Nanobody variants against a DsbD N-terminal domain protein

The target is a protein from a Xanthomonadales bacterium that contains the N-terminal domain of the thiol:disulfide interchange protein DsbD. The site lies almost entirely on beta strands and mixes hydrophobic side chains with charged ones.

Target sequence: MTLYRTLITVLAALLAVSCARAEQPTLQFGQPQMQTTQALGGDEPLPEDEAFKVEALAMDTSHLLVRFTMPEGYYLYRDRTQFSLDPAKDTQISPEWPAAVAHHDEHFGPVAVYYGEIDVPLALAEASAEGENVLEVKLQGCKEDSVCYPPMRRRIAF

Starting binder, a nanobody of 125 residues: EVQLVESGGRLVRTGGSLRLSCAASGYTISLDVMGWFRQAPGKEREVVAAISSNGGYTWYADSVKGRFTISRDNAKNTVYLQMNSLKPEDTAVYYCARFRLVSGVTVGLNRADYWGQGTQVTVSS

The two are predicted to dock like this:
């Protein structure tokens, strides 16, 4: 009984000293995340569908808006993101890319990237007014200072 | 509850101007693509204009290009339609709505939702 109380007191004092350092204000204690028992380790890369969300909207048969959404710490490569139509694969697609952020990563060196949420208007030169149109989006992106995903594909019928 | 309330519709002369407003309550429109639609008597509802979440992209139907301007004020949770050089063909009930975007599975693109009740615009000769 007495030894156990002394051990608890010493352990609590050491934790309090660690909190007083202020070098890592989120490290010390009281948070389940700080106790490092998270099933995923808290820093594991998200599944690709959660890391790079792709949504679309058709204004008409020749004008689309594509939205890319990345959670904090994830970025999309502008120059590794491509659009095509199925079955009309030769259709000219003209994306209006928003201003990108200059970035340097260990995988490709200097790159143009997007964080957060962006909207990319697409103009389609000759889209079918009838029948099935499928937009294929080929994309690639990374978790900052962690891992780059292999090329990904999304298919959106419109 | 989510509500979009259009206002500003009235009777105006040919060549006149109007500004429509769409105020949202019950949710924040700052993440949504918003649009203006119209429906003339006996006609199908049509898209008039659309605006991206940050206002960086706007789209207009050919019939209104150069005459209408869509804008938004996310701080006021409001979307606007400035209508200039009005014509009798612009007579319709005007609606504000949110565009619904679809995730990247093989699914058709979805239409707008959260429709307001509309505001009547009448353009007289």
């Amino acid at each position: 009984m007495t030894l156990y109380r002394t051990l608890i007191t010493v352990l609590a004092a050491l934790l309090a000293v660690s909190c007083a350092r202020a070098e890592q204000p989120t490290l010390q204690f009281g948070q389940p995340q700080m106790q490092t028992t998270q099933a995923l380790g808290g820093d594991e890369p998200l599944p690709e569908d959660e890391a790079f969300k792709v949504e679309a909207l058709a204004m008409d048969t020749s004008h689309l808006l594509v939205r890319f959404t990345m959670p904090e710490g994830y970025y999309l490569y502008r120059d590794r993101t491509q659009f095509s139509l199925d079955p009309a694969k030769d259709t000219q697609i003209s994306p209006e890319w928003p201003a990108a952020v200059a970035h340097h990563d260990e995988h490709f060196g200097p790159v143009a990237v997007y964080y957060g949420e962006i909207d990319v208007p697409l103009a389609l030169a000759e889209a079918s007014a009838e029948g099935e149109n499928v937009l294929e989006v080929k994309l690639q992106g990374c978790k900052e200072d962690s891992v780059c995903y292999p090329p990904m594909r999304r298919r959106i019928a419109f | 509850e989510v509500q979009l309330v259009e206002s500003g519709g009235r009777l105006v002369r040919t060549g006149g101007s109007l500004r429509l407003s769409c105020a949202a309550s019950g949710y924040t429109i700052s993440l949504d693509v918003m649009g203006w639609f119209r429906q003339a008597p006996g006609k199908e509802r049509e898209v008039v204009a659309a605006i991206s979440s940050n206002g960086g992209y706007t789209w207009y139907a050919d019939s209104v290009k150069g005459r209408f301007t869509i804008s938004r004020d996310n701080a006021k949770n409001t979307v606007y339609l400035q209508m200039n050089s009005l014509k009798p063909e612009d007579t319709a009930v005007y609606y504000c709505a949110r565009f619904r975007l679809v995730s990247g599975v093989t699914v058709g693109l979805n239409r707008a939702d959260y429709w307001g009740q509309g505001t009547q615009v009448t353009v007289s000769s």

All structures and changes in binding described here are predicted, not measured. Residues are numbered sequentially along each chain, not by an antibody scheme.

In the starting binder, CDR2 residues Ala50, Tyr57 and Trp59 gather around target Met59. In CDR3, Phe99 rests on target Leu57, while Val102 and Val107 form backbone hydrogen bonds with target Ala56 and Ala157. CDR1 reaches target Leu65 and Arg67. Each mutant is made from and compared with the reference, the best design so far, which is initially this starting binder.

With Ser103Ile, the binder is predicted to be looser than the reference. Ser103 in CDR3 lies against target Glu55, and the mutant cannot be placed reliably on the target. A branched hydrocarbon may be a poor neighbour for that carboxylate, and serine stays.

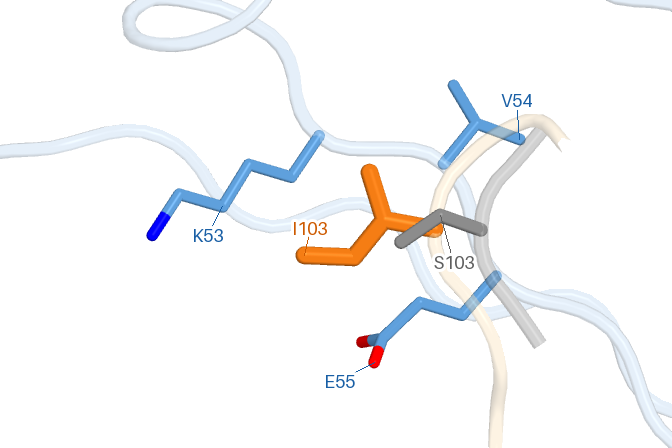
Ser103Ile is shown near target Lys53, Val54 and Glu55, with the old side chain gray, the new one orange and target residues blue. These views use one predicted model apiece and draw its polar contacts as dashes; only those that persist from model to model count as bonds in the text.

With Asp32Tyr, the modelled hold on the target loosens. Asp32 in CDR1 only grazes target Arg67, and the tyrosine's position is uncertain. Losing a negative charge near the arginine could be the cost, as could the ring's bulk. The edit is dropped.

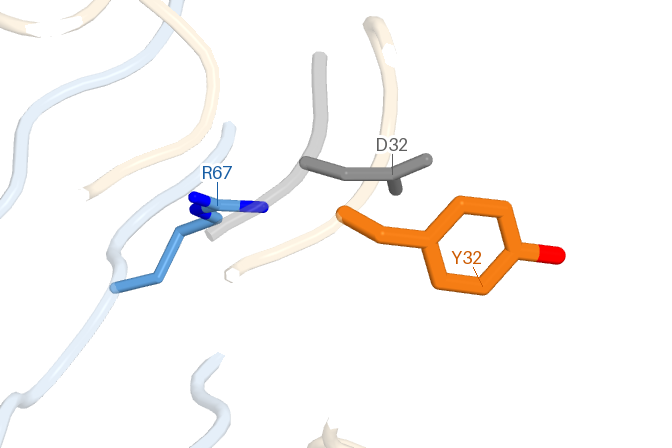
Asp32Tyr is shown with target Arg67.

For Ser103Ala, predicted binding is about equal to that of the reference. Where serine packs against target Glu55, alanine lightly touches Val54 and Glu55. The hydroxyl therefore seems to contribute little, and the reference is unchanged.

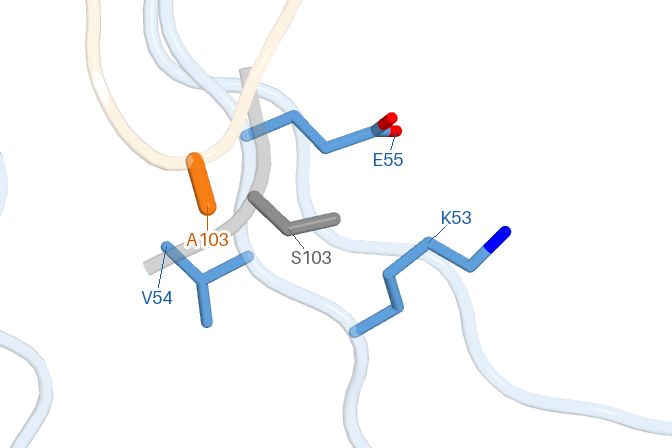
Ser103Ala is shown with target Lys53, Val54 and Glu55.

Following Ser52Met/Gly104Lys, computed binding is reduced. Ser52 in CDR2 brushes target Asp119, and Gly104 in CDR3 brushes target Arg155 and Ile156. The mutant has no dependable binding geometry. Lysine may repel the arginine, or methionine may lack room, but the effects cannot be separated and neither edit is kept.

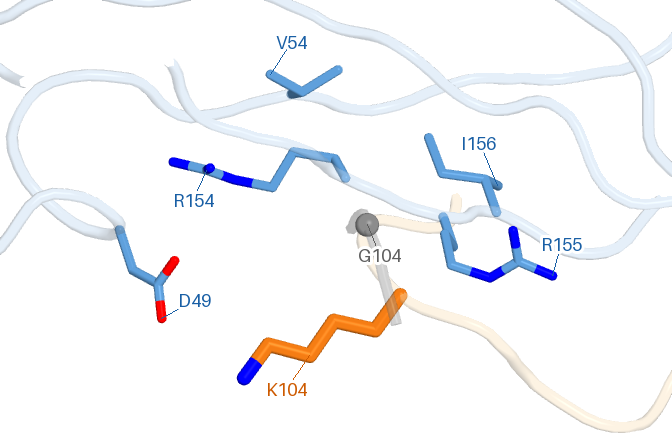
Gly104Lys is shown with target Arg154, Arg155 and Ile156.

Modelling Ser103Val suggests much poorer binding, so serine stays. Its contact with target Glu55 gives way to an uncertain complex. Valine, like isoleucine, is hydrophobic and branches next to the backbone, which may disturb this loop. Size alone does not explain the result, since the smaller valine fares worse.

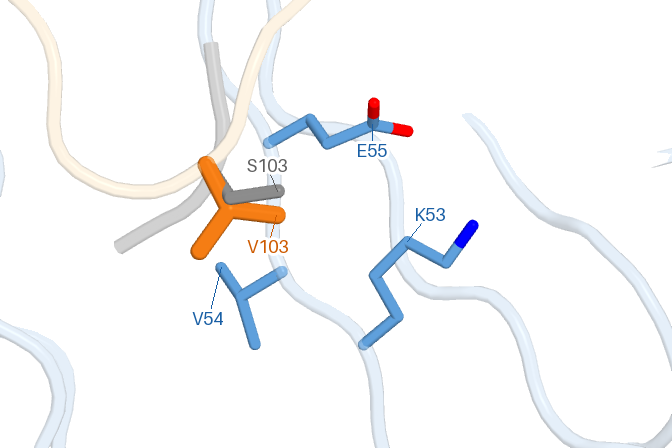
Ser103Val is shown with target Lys53, Val54 and Glu55.

Ala50Leu/Tyr57Leu gives a binder predicted to be far looser, and is set aside. In the reference, both CDR2 residues touch target Met59, and the tyrosine also covers Leu65 and Pro121. No trustworthy arrangement emerges for the mutant. Crowding at position 50 and loss of the broad ring at 57 are both plausible causes.

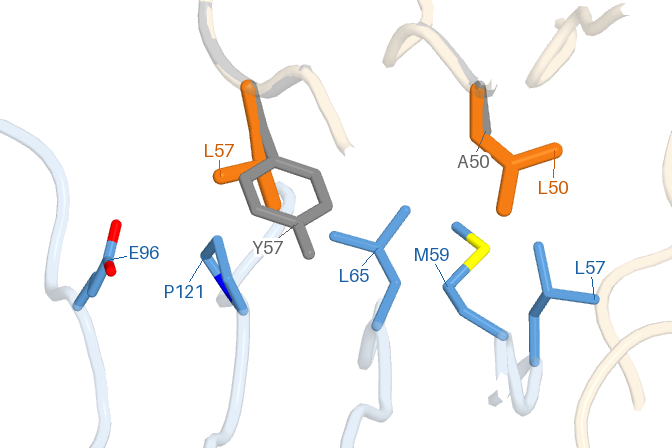
Ala50Leu/Tyr57Leu is laid onto the earlier design's pose, beside target Met59, Leu65 and Pro121.

With Phe99Tyr/Ser103Leu, the expected hold loosens sharply. The original CDR3 residues sit against target Leu57 and Glu55 respectively, and their replacements cannot be located with confidence. Leucine fits the pattern of larger hydrophobic residues faring badly at 103, though a new hydroxyl beside target Leu57 could also hurt. Both edits are dropped.

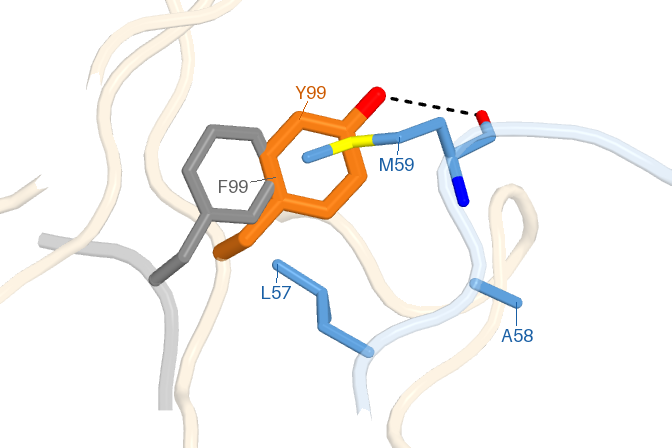
Phe99Tyr is shown with target Leu57, Ala58 and Met59.

For Leu101Ile/Leu109Phe, predicted binding is worse, and the reference stands. In CDR3, Leu101 lies across target Glu55, Ala56 and Arg67, and Leu109 meets target Ala58. The mutant's contacts are unresolved. Both replacements remain hydrophobic, which points to a problem of shape at one or both positions.

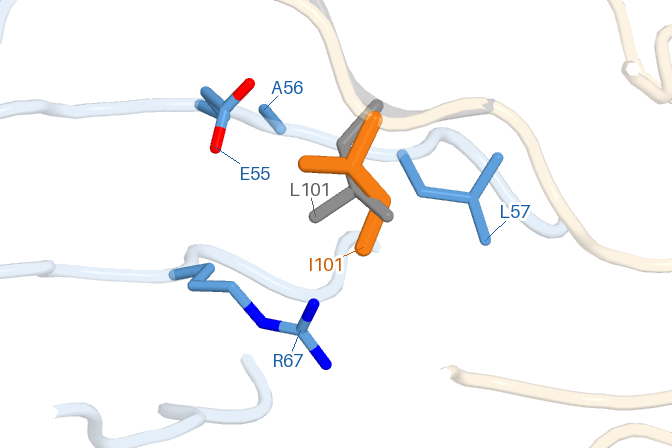
Leu101Ile is shown with target Glu55, Ala56, Leu57 and Arg67.

Following Ala50Trp/Gly104Trp, modelled binding is greatly reduced. Two very small residues, one against target Met59 and the other skimming target Arg155 and Ile156, become the largest, and the binder finds no convincing fit. There is probably too little room for at least one indole. Neither is kept.

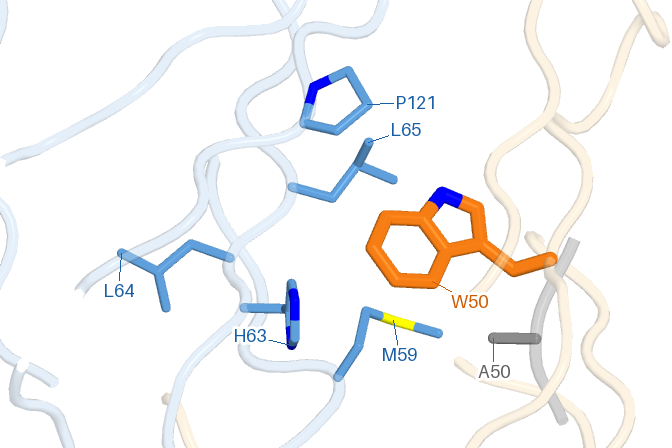
Ala50Trp is shown with target Met59, His63, Leu65 and Pro121.

Modelling Leu101Ile/Val107Trp suggests much poorer binding, and the pair is discarded. It alters both the leucine over target Glu55, Ala56 and Arg67 and the valine whose backbone pairs with target Ala157, leaving no reliable view of the new contacts. Leu101Ile is common to two poorer mutants, but neither isolates it.

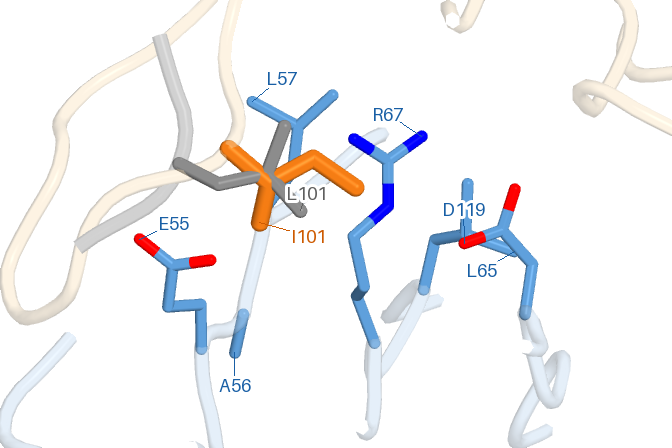
Leu101Ile is shown with target Glu55, Ala56, Leu65 and Arg67.

With Thr58Lys/Val102Ser, the binder is predicted to be tighter, and this mutant becomes the reference. Position 58 in CDR2 has no consistent target contact before or after, and Ser102 keeps valine's backbone hydrogen bond to target Ala56. The differences appear elsewhere. Binder Trp59 gains contact with target Asp60, binder Thr106 meets target Leu57 and pairs with the backbone of Ala157, and binder Ala50 loses target Met59. Serine may let CDR3 settle differently, but the edited residues' own contacts do not explain the gain, and neither edit can take sole credit.

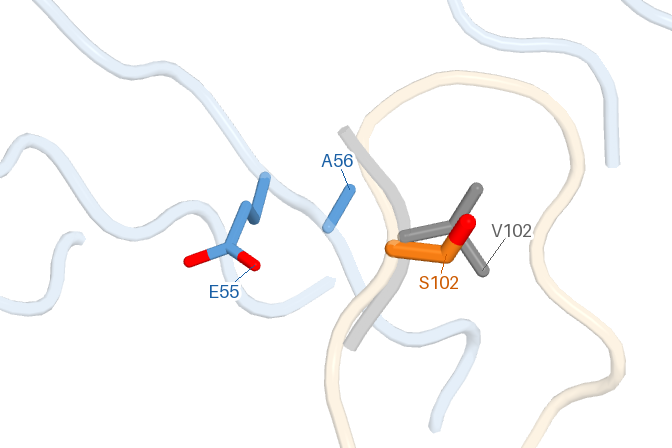
Val102Ser is shown with target Glu55 and Ala56.

With Tyr57Trp, the computed hold tightens, and the edit is carried forward. Tyrosine in the reference covers target Leu65 and Pro121, while tryptophan covers both and reaches Met59. The larger ring probably buries more of this hydrophobic patch. Binder Ala50 also regains target Met59, and binder Val107 settles against target Ala56 and Ala58, while the contacts just gained by Trp59 and Thr106 disappear.

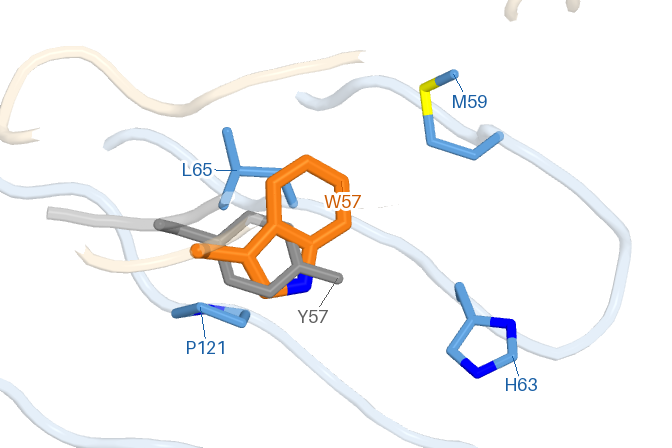
Tyr57Trp is shown with target Met59, His63, Leu65 and Pro121.

For Thr106Val, predicted binding is on par with the reference. Threonine in CDR3 only skims target Ala157, whereas valine pairs with that residue's backbone and packs against Ala56, Leu57, Ala58 and Ile156. Binder Gly104 and Val105 also engage target Ala157, but binder Val107 loses its packing and its backbone bond. The loop appears to trade one set of contacts for another of similar worth, and threonine stays.

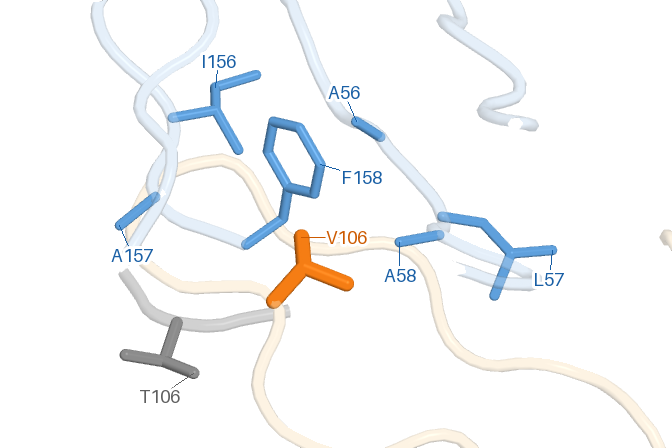
Thr106Val is shown with target Ala56 to Ala58 and Ile156 to Phe158.

Following Ser103Asn, expected binding is essentially unaltered. Serine in this reference lightly touches target Val54 and Glu55, and asparagine adds equally faint contact with Arg155 and Ile156. Binder Trp59 gains target Asp60, while binder Val107 loses target Ala58. A modest polar residue seems tolerable where branched hydrocarbons fare poorly, but it is not adopted.

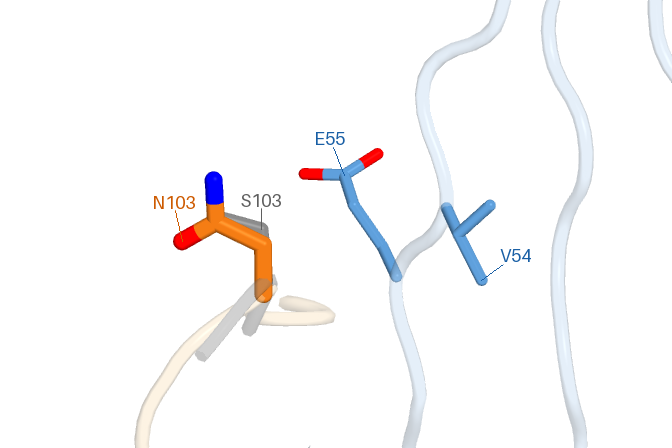
Ser103Asn is shown with target Val54 and Glu55.

Modelling Leu31Tyr/Phe99Met suggests better binding, making this mutant the reference. In CDR1, position 31 gives up a backbone hydrogen bond to target Arg67 and merely brushes Arg67 and Glu117. Met99 touches target Leu57 and Met59, as phenylalanine does in the preceding reference. Binder Arg111 now lies on target Leu57 and hydrogen bonds to the backbone of Ala58, and binder Trp59 regains target Asp60. Binder Val107 loses its contacts with target Ala56, Ala58 and Ala157. Flexible methionine may make room for Arg111, although the gain belongs to the two edits together.

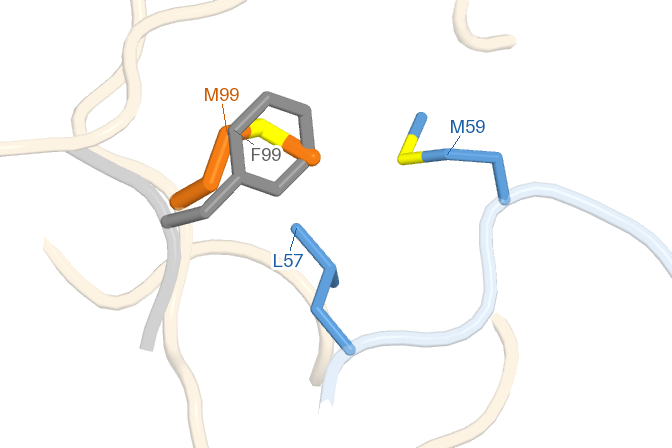
Phe99Met is shown with target Leu57 and Met59.

Thr106Val/Ala112Val gives a binder predicted to be level with the reference, and is not retained. Thr106 grazes target Ala56 and Ala157, while valine packs against Ala56, Ile156 and Phe158 and pairs with the backbone of Ala58. Binder Leu101 gains target Leu65, and CDR3 position 112 has no lasting target contact in either form. Again, added contacts at 106 bring no clear benefit.

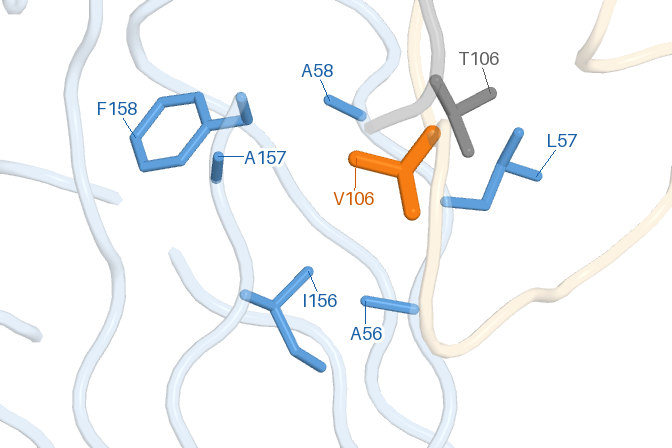
Thr106Val is shown with target Ala56, Ala58, Ile156 and Phe158.

With Val105Ile, the modelled hold is about unchanged. Valine in CDR3 lightly touches target Glu132 and Ala157, and isoleucine only brushes Ala157. The extra carbon probably finds little to cover, and valine stays.

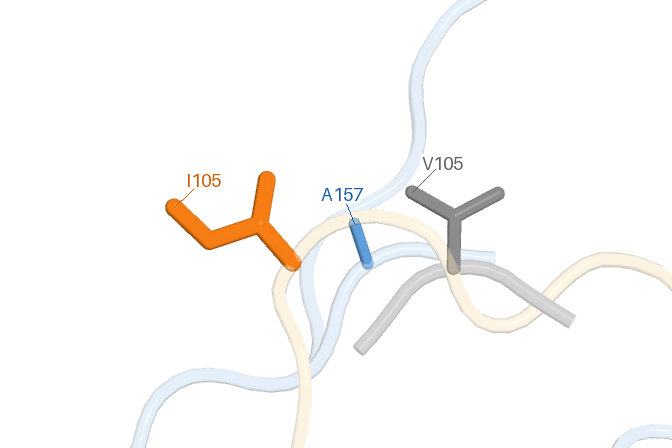
Val105Ile is shown beside target Ala157, with the old binder laid onto the new pose.

The best design of the series carries Leu31Tyr/Tyr57Trp/Thr58Lys/Phe99Met/Val102Ser. Its predicted binding is far better than that of the start, and its interface is modelled with confidence.

Final sequence: EVQLVESGGRLVRTGGSLRLSCAASGYTISYDVMGWFRQAPGKEREVVAAISSNGGWKWYADSVKGRFTISRDNAKNTVYLQMNSLKPEDTAVYYCARMRLSSGVTVGLNRADYWGQGTQVTVSS

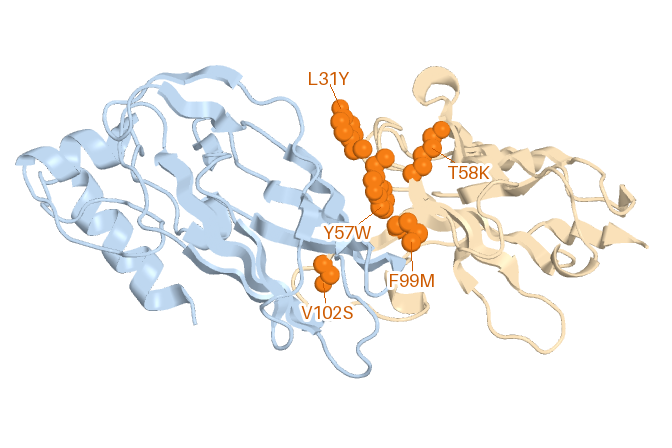
The whole final complex is shown with the target pale blue, the binder pale orange and the side chains that differ from the start as orange spheres.

The predictions favor a binder that covers the hydrophobic patch of target Leu57, Met59, Leu65 and Pro121. Binder Val47 in the framework joins Ala50, Trp57, Trp59 and Met99 around target Met59, and a large aromatic at 57 is the one gain traced to a single edit. Leucine at 101 spans target Glu55, Ala56 and Arg67. Hydrogen bonds complete the interface, from binder Trp59 to target Asp60, from the backbone of binder Ser102 to target Ala56, and from binder Arg111 to the backbone of target Ala58 and Met59.

At binder position 103, the predictions favor serine, alanine or asparagine over valine or isoleucine, and at 32 they favor aspartate over tyrosine. Paired edits suggest, less firmly, keeping 50 and 104 small and leaving Leu101 alone. A more hydrophobic side chain at 105 or 106 is tolerated but brings no predicted gain.